Student: The target is putative non-specific lipid-transfer protein 14 from Petrosaviidae, possibly just one domain of it: MSCMKEATHASIDCTTVLSLISGCSNFVEFGDPEPLLGTPCCDGVTNMYKVASDSIENRRSTCNCMMGFITMYNPNATAVARLPGLCGVSLGFTIDPATACDT

The starting minibinder is: NEDEELNKEIEELIEELIKLTGLHFILFALRQALRLAKKSKKMKKKLIKKMKNLKKIVKENPDMSDKEIAEMFENFFKEFKKEVEEEEAKKAKQ

Modelled complex:
Amino acid sequence: MSCMKEATHASIDCTTVLSLISGCSNFVEFGDPEPLLGTPCCDGVTNMYKVASDSIENRRSTCNCMMGFITMYNPNATAVARLPGLCGVSLGFTIDPATACDT
Amino acid sequence: NEDEELNKEIEELIEELIKLTGLHFILFALRQALRLAKKSKKMKKKLIKKMKNLKKIVKENPDMSDKEIAEMFENFFKEFKKEVEEEEAKKAKQ
């Protein structure tokens, strides 16, 4: 079934994004322990990127949610940037304060 | 000692709030607030008072949506962060 992108604009909620990465709270705060594949942290990160890859609108929403998270909570920037690689996902964008979410 | 008991009370309140709301993402606000307070017994005591108030609000408003709860915890964190920053500014004065 094809999805009308304009009709589904901004369909992802930031509470969903935050819930997906909530298992990573220790790592993103402290920089350790590094998450393992198959844990709630990496399962959430994998699902976050699946959501982000569903559409340009979902990618933008997910990106904006992550930028808001970084701005609000000021997590360990190195840890957050490392999450995709540690959990074995490929990014269409970087998770850091300079990321432009309009692509 | 008193610092360890404050930490334990804060951790218990975090667990209670997650159970009461069913929302794991409030961990971000609560754990970051604890990190900000870790060097100050005064701020830990203030954090406990604020968390008890949040618990009361959630219990008294069982119809709050996930979005409303998220906004409440975000606002709590912004306010608490400002208070910690003000306390640190006071310590920087002679």

Where do they meet?

Tutor: At a mostly helical patch of the target, which includes hydrophobic L18, I21, F69 and M72, aromatic Y73, several serines and acidic E29. The binder faces it with helices 2 and 4. Nothing here is measured: the structures are computed, and each replacement's effect is inferred from them.

Student: If R to Y at position 31 were the only difference from the starting binder, would predicted binding remain the same?

Tutor: No, it would decrease. The binder's R31, on helix 2, hydrogen-bonds to the target's N26. With tyrosine the complex has no reliable placement, so its contacts are unknown, but a rigid, neutral ring may be a poor substitute for that long, charged donor.

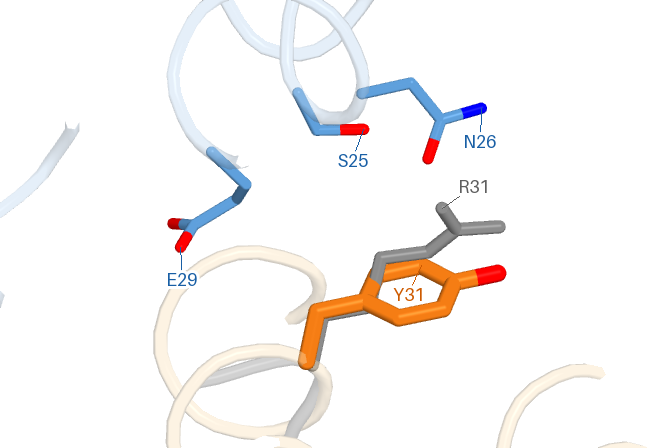
R to Y at position 31 near the target's S25, N26 and E29, with the old side chain gray, the new one orange and target residues blue. In every panel, a dashed line is a polar contact in that particular model; the text goes by what most predictions agree on, which may be fewer bonds.

Student: Does E to D at position 74 render the binder less effective in the predictions?

Tutor: Yes, less effective. E74, on binder helix 4, lies against the target's M72. The variant's placement is uncertain, but aspartate keeps the charge and is a carbon shorter, so lost reach is a plausible cause.

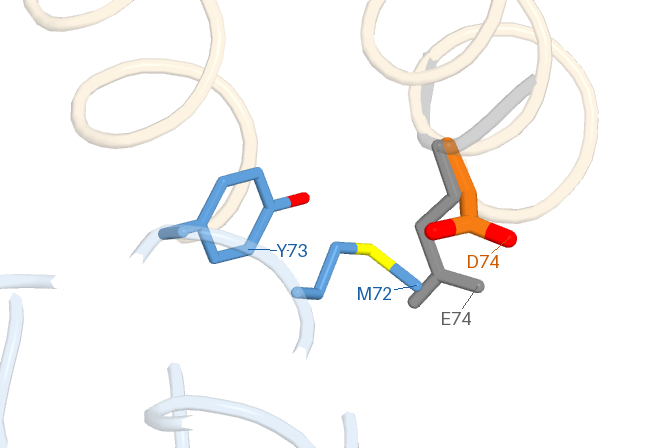
E to D at position 74, overlaid on the earlier pose, with the target's M72 and Y73.

Student: Can the variant with D to E at position 66 out-bind the starting design, as modelled?

Tutor: No, it roughly ties. The binder's D66, on helix 4, only grazes the target's T15. Lengthening so marginal an acid seems to matter little, though the variant's position on the target is unresolved.

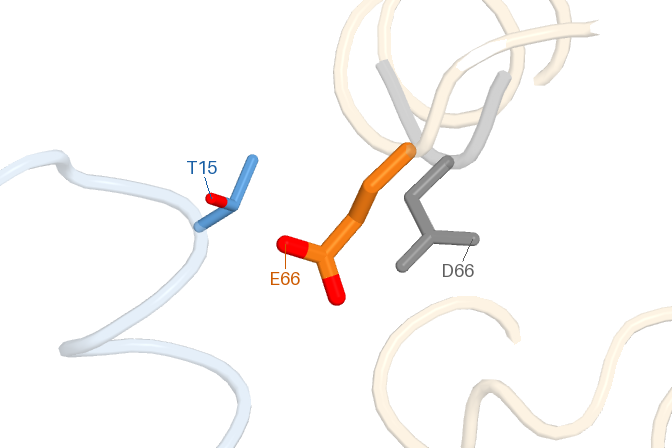
D to E at position 66 with the target's T15.

Student: Would you keep or drop D to R at position 66?

Tutor: Drop it; predicted binding suffers. Since glutamate is tolerated at this edge near the target's T15, the reversed charge or extra bulk may be responsible. There is no dependable geometry to say which.

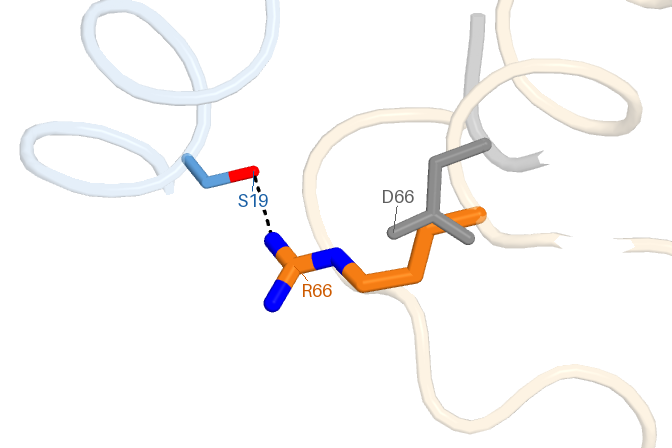
D to R at position 66 with the target's S19.

Student: With H to R at position 24 and Q to R at position 32, would computed binding remain the same?

Tutor: No, it would decrease. On binder helix 2, H24 brushes the target's S22 and Q32 rests on its Y73. Two long, positive side chains arrive together and the docking is uncertain, so neither can be singled out.

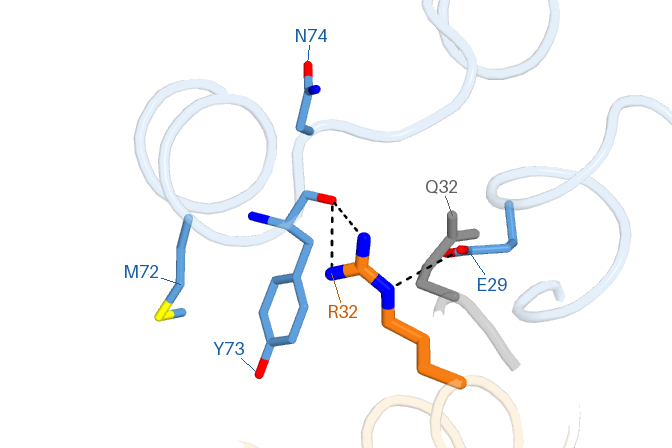
Q to R at position 32 with the target's E29, M72, Y73 and N74.

Student: Do F to W at position 25 and E to D at position 74 make the modelled binder less effective?

Tutor: Yes, and it finds no convincing placement. The binder's F25, on helix 2, covers the target's T15, L18 and S19. Tryptophan might crowd them, but the aspartate is unfavorable by itself and could explain the loss.

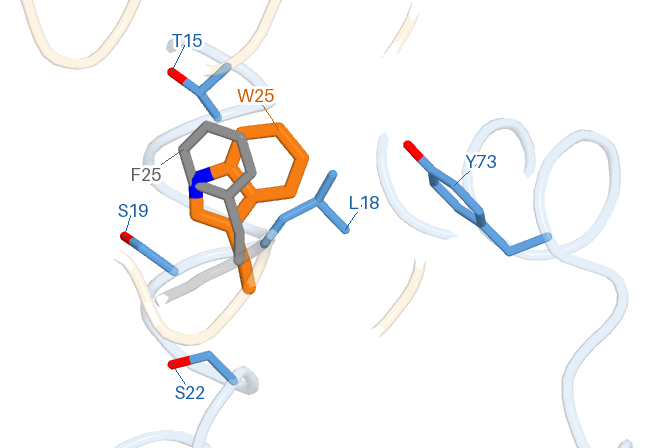
F to W at position 25 with the target's T15, L18, S19, S22 and Y73.

Student: Can the variant with F to V at position 28 out-bind the starting design in the predictions?

Tutor: No, it falls short. The binder's F28 sits centrally on helix 2, against the target's L18, I21, S22, S25, F69 and Y73. The variant cannot be placed with assurance, but valine is probably too small to fill that largely hydrophobic hollow.

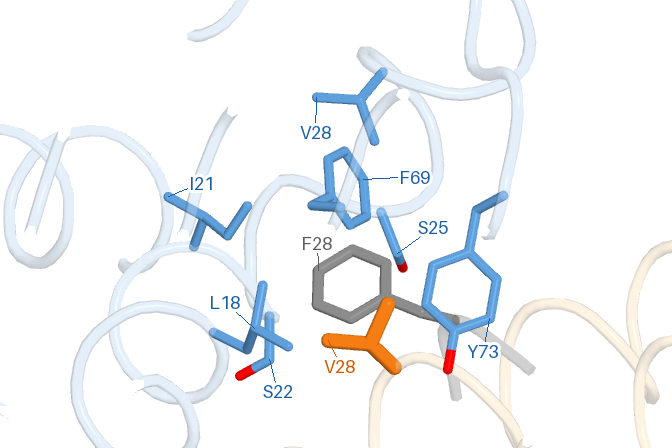
F to V at position 28 with the target's L18, I21, S22, S25, F69 and Y73.

Student: Would you keep R to V at position 31 together with E to R at position 74?

Tutor: Drop them; expected binding suffers. Valine's side chain cannot make the hydrogen bond to the target's N26, and arginine reverses the charge beside its M72. Either could matter, and the arrangement is too uncertain to tell.

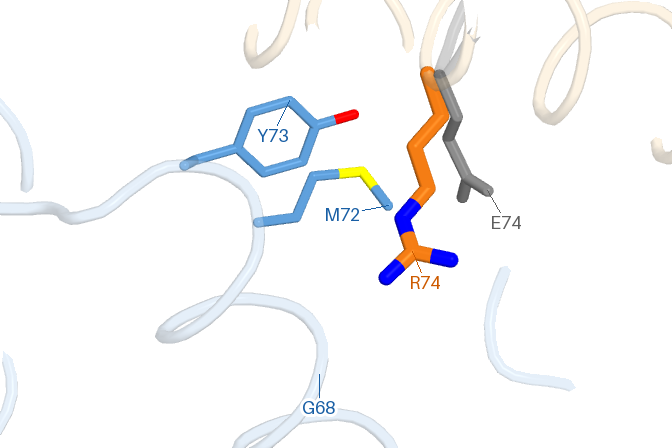
E to R at position 74, overlaid on the earlier pose, with the target's G68, M72 and Y73.

Student: If F to V at position 28 came with R to Q at position 31, would predicted binding stay the same?

Tutor: No, it would decrease, with no settled docking. Glutamine could in principle still hydrogen-bond to the target's N26, but the valine already hurts alone, so we learn little about glutamine.

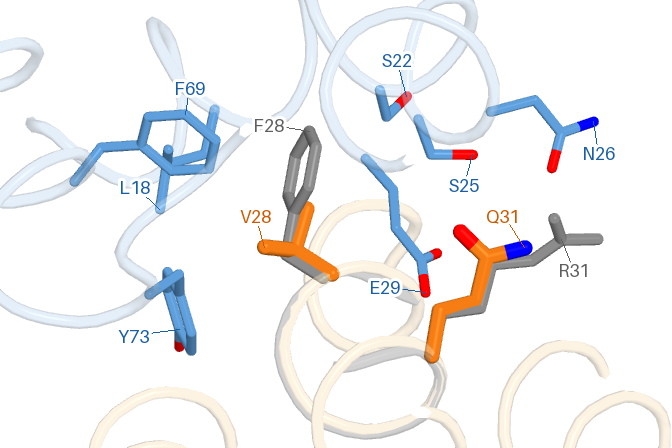
F to V at position 28 and R to Q at position 31, overlaid on the earlier pose, with the target's L18, S22, N26, F69 and Y73.

Student: Do R to Y at position 35 and E to R at position 74 render the binder less effective, as computed?

Tutor: Yes, less effective. R35, on binder helix 2, forms a salt bridge with the target's E29, which tyrosine cannot do. However, the packing on the target's M72 may change too, and no trustworthy structure separates the effects.

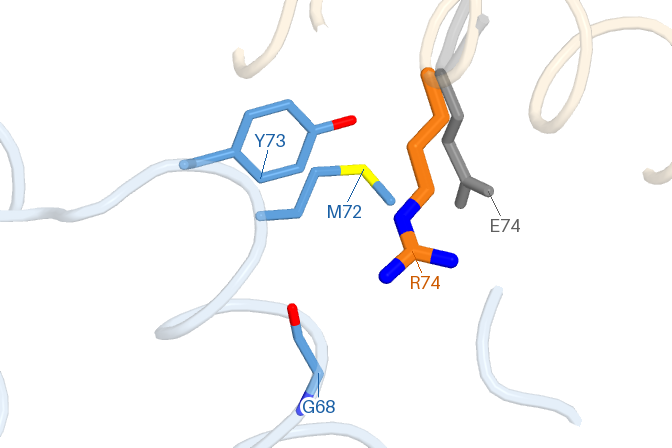
E to R at position 74, overlaid on the earlier pose, with the target's G68, M72 and Y73.

Student: Can the variant with L to I at position 27 and A to P at position 29 out-bind the starting design?

Tutor: Yes, it is predicted to, by a wide margin. Both positions lie on binder helix 2. L27 merely skims the target's S25, whereas I27 packs against it. P29 rests on the target's Y73, as A29 does. Proline can sit well against an aromatic ring and restricts the backbone, though it often disrupts helices. These modest contact changes do not explain so large a gain, and neither replacement gets sole credit. The pair carries forward as the current lead.

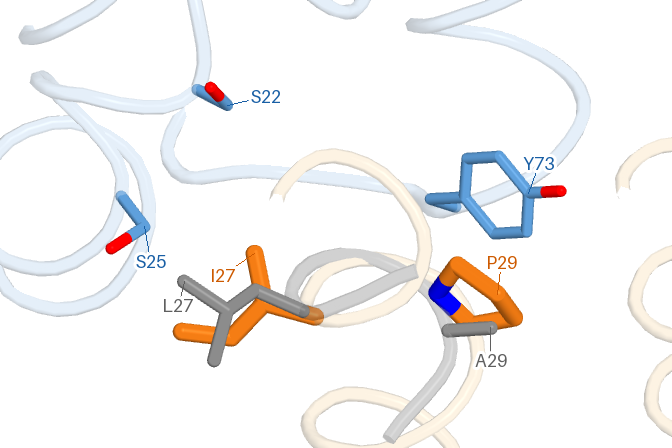
L to I at position 27 and A to P at position 29 with the target's S22, S25 and Y73.

Student: Would you keep or drop Q to N at position 32?

Tutor: Keep it; modelled binding improves. In the current lead, Q32 packs on the target's Y73 and hydrogen-bonds to its backbone. Asparagine retains only the packing, while the binder's R35 picks up a bond to that backbone and leans on the target's E29. The shorter side chain may make room for the arginine.

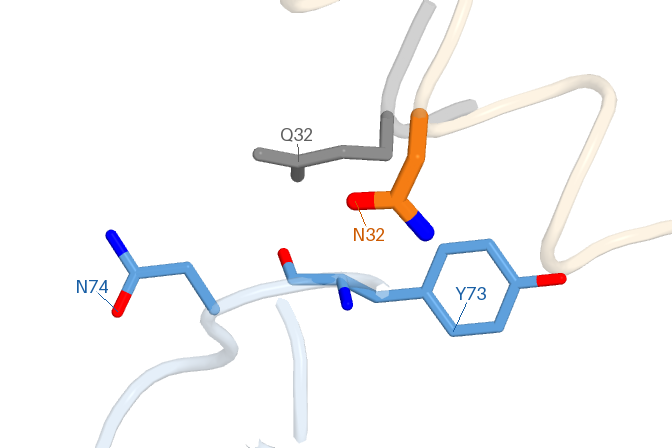
Q to N at position 32 with the target's Y73 and N74.

Student: If F to L at position 25 were the only difference from the current lead, would predicted binding remain the same?

Tutor: No, it would increase, so leucine stays. It touches the same T15, L18 and S19 on the target, so the contacts do not explain the gain. Perhaps a smaller, more flexible hydrophobe fits that surface more easily.

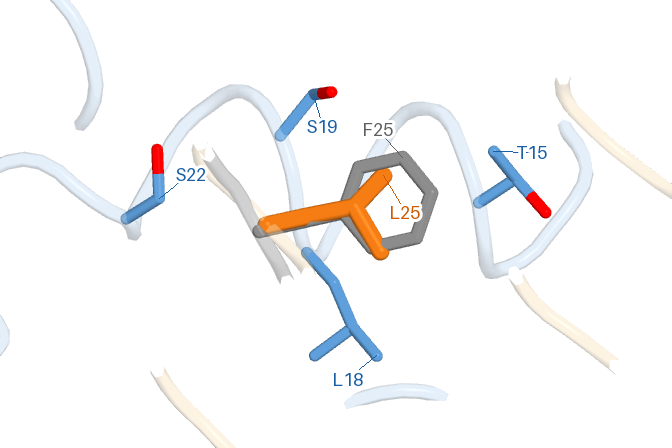
F to L at position 25 with the target's T15, L18, S19 and S22.

Student: Do N to Y at position 32 and E to D at position 87 render the modelled binder less effective?

Tutor: No, more effective, and both join the current lead. Where N32 rests only on the target's Y73, tyrosine's broad ring also reaches its E29 and P75. Position 87, on binder helix 4, has no lasting target contact with either acid. The tyrosine is the likelier cause, although this step does not isolate it.

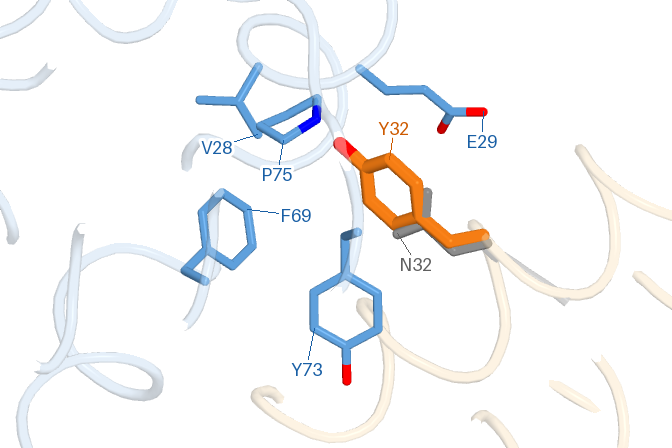
N to Y at position 32 with the target's V28, E29, F69, Y73 and P75.

Student: Can the variant with F to L at position 77 out-bind the current lead in the predictions?

Tutor: No, it falls short. F77, on binder helix 4, spans the target's M72 and Y73, while leucine reaches only Y73. The binder's Y32 also shifts from the target's E29 and P75 to N74. The binder's R35 gains a salt bridge with E29, but that apparently cannot repay the lost packing.

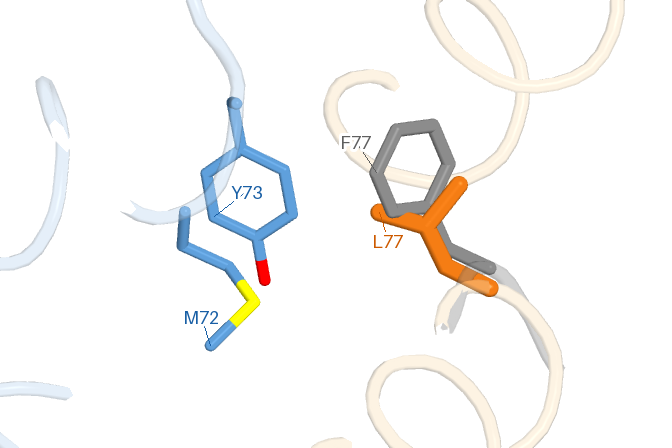
F to L at position 77 with the target's M72 and Y73.

Student: Would you keep Y to R at position 32 combined with F to L at position 77?

Tutor: Drop them; computed binding suffers. Leucine again loses the target's M72, and R32 holds Y73 without reaching E29 or P75. The binder's R31 and R35 gain polar links to the target's N26 and E29, respectively, while its H24 loses a hydrogen bond to the target's S22. Leucine is unfavorable alone, so arginine's share is unclear.

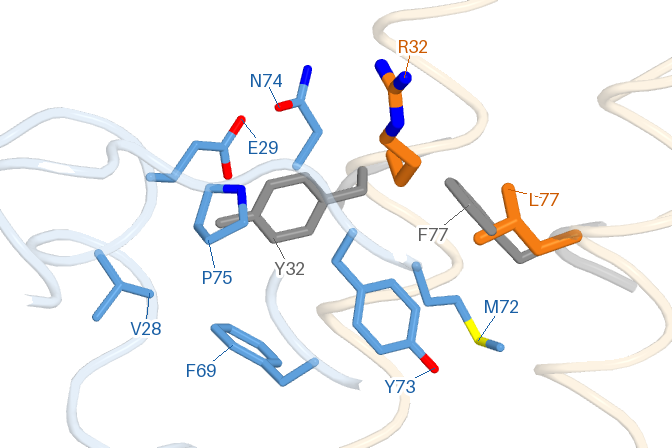
Y to R at position 32 and F to L at position 77 with the target's E29, M72, Y73 and P75.

Student: With L to A at position 25 and Y to K at position 32, would expected binding remain the same?

Tutor: No, it would decrease. A25 keeps the target's L18 and S19, adding a backbone hydrogen bond to S19, but loses T15. K32 gives up the target's P75, stays on Y73, salt-bridges to E29 and bonds to the backbone of Y73 and N74. Among other shifts, the binder's R31 loses its bridge to E29 and its H24 leaves the target's S22. The new polar bonds may not offset these losses, but the blame cannot be divided between the replacements.

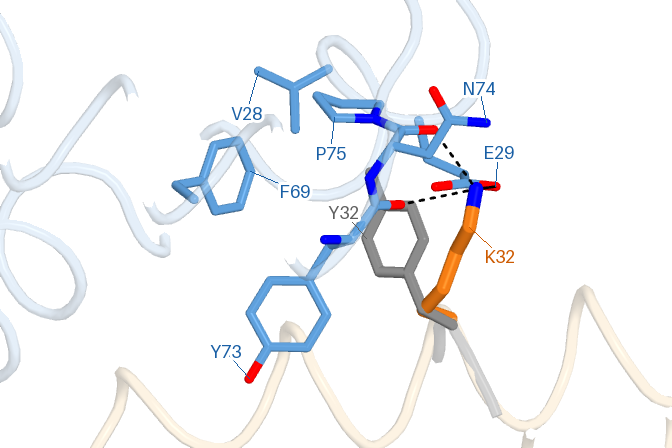
Y to K at position 32 with the target's E29, Y73, N74 and P75.

Student: Does K to Q at position 67 render the binder less effective in the predictions?

Tutor: No; about equally effective, so the current lead stands. K67, on binder helix 4, just brushes the target's T15, and glutamine brushes D13 and T15. Such glancing contacts probably contribute little.

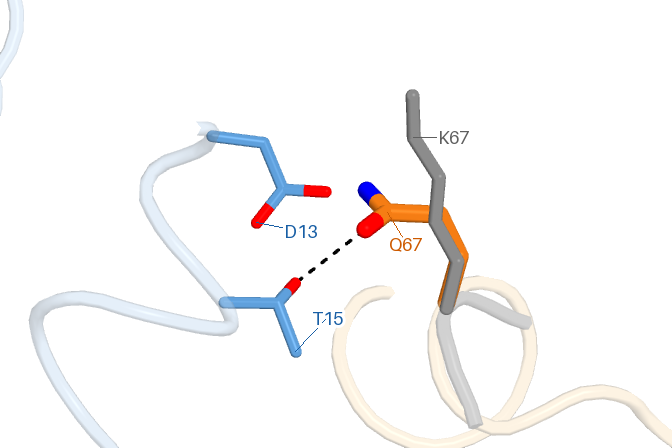
K to Q at position 67 with the target's D13 and T15.

Student: Which design is best overall?

Tutor: The one carrying L25, I27, P29, Y32 and D87. It has a confidently modelled interface and is predicted to bind far better than the start: NEDEELNKEIEELIEELIKLTGLHLIIFPLRYALRLAKKSKKMKKKLIKKMKNLKKIVKENPDMSDKEIAEMFENFFKEFKKEVEEDEAKKAKQ

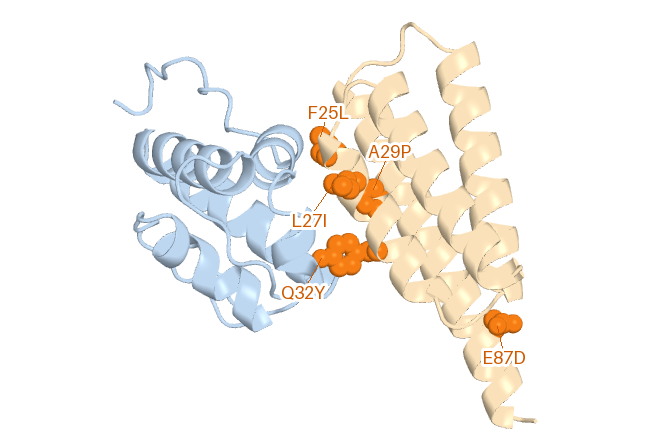
The final complex, with the target pale blue, the binder pale orange and side chains that differ from the start as orange spheres.

Student: So what does this target want from a binder?

Tutor: The predictions favor broad packing around the target's Y73. That means a large aromatic at binder position 28, filling the hollow by the target's L18, I21 and F69, and another at 77, spanning its M72 and Y73. Leucine suits position 25, over the target's T15, L18 and S19. Isoleucine at 27 and proline at 29 are favored as a pair, and tyrosine at 32 probably helps by reaching the target's E29 and P75.

Around that core, the favored design keeps polar partners: binder H24 for the target's S22, R31 for its E29, and R35 for the backbone of Y73 and N74. The binder's long E74 and K78 side chains flank the target's M72.

The predictions argue against shrinking positions 28, 74 or 77, against tyrosine at 31 and arginine at 66, and against assuming that new polar bonds will make up for lost packing.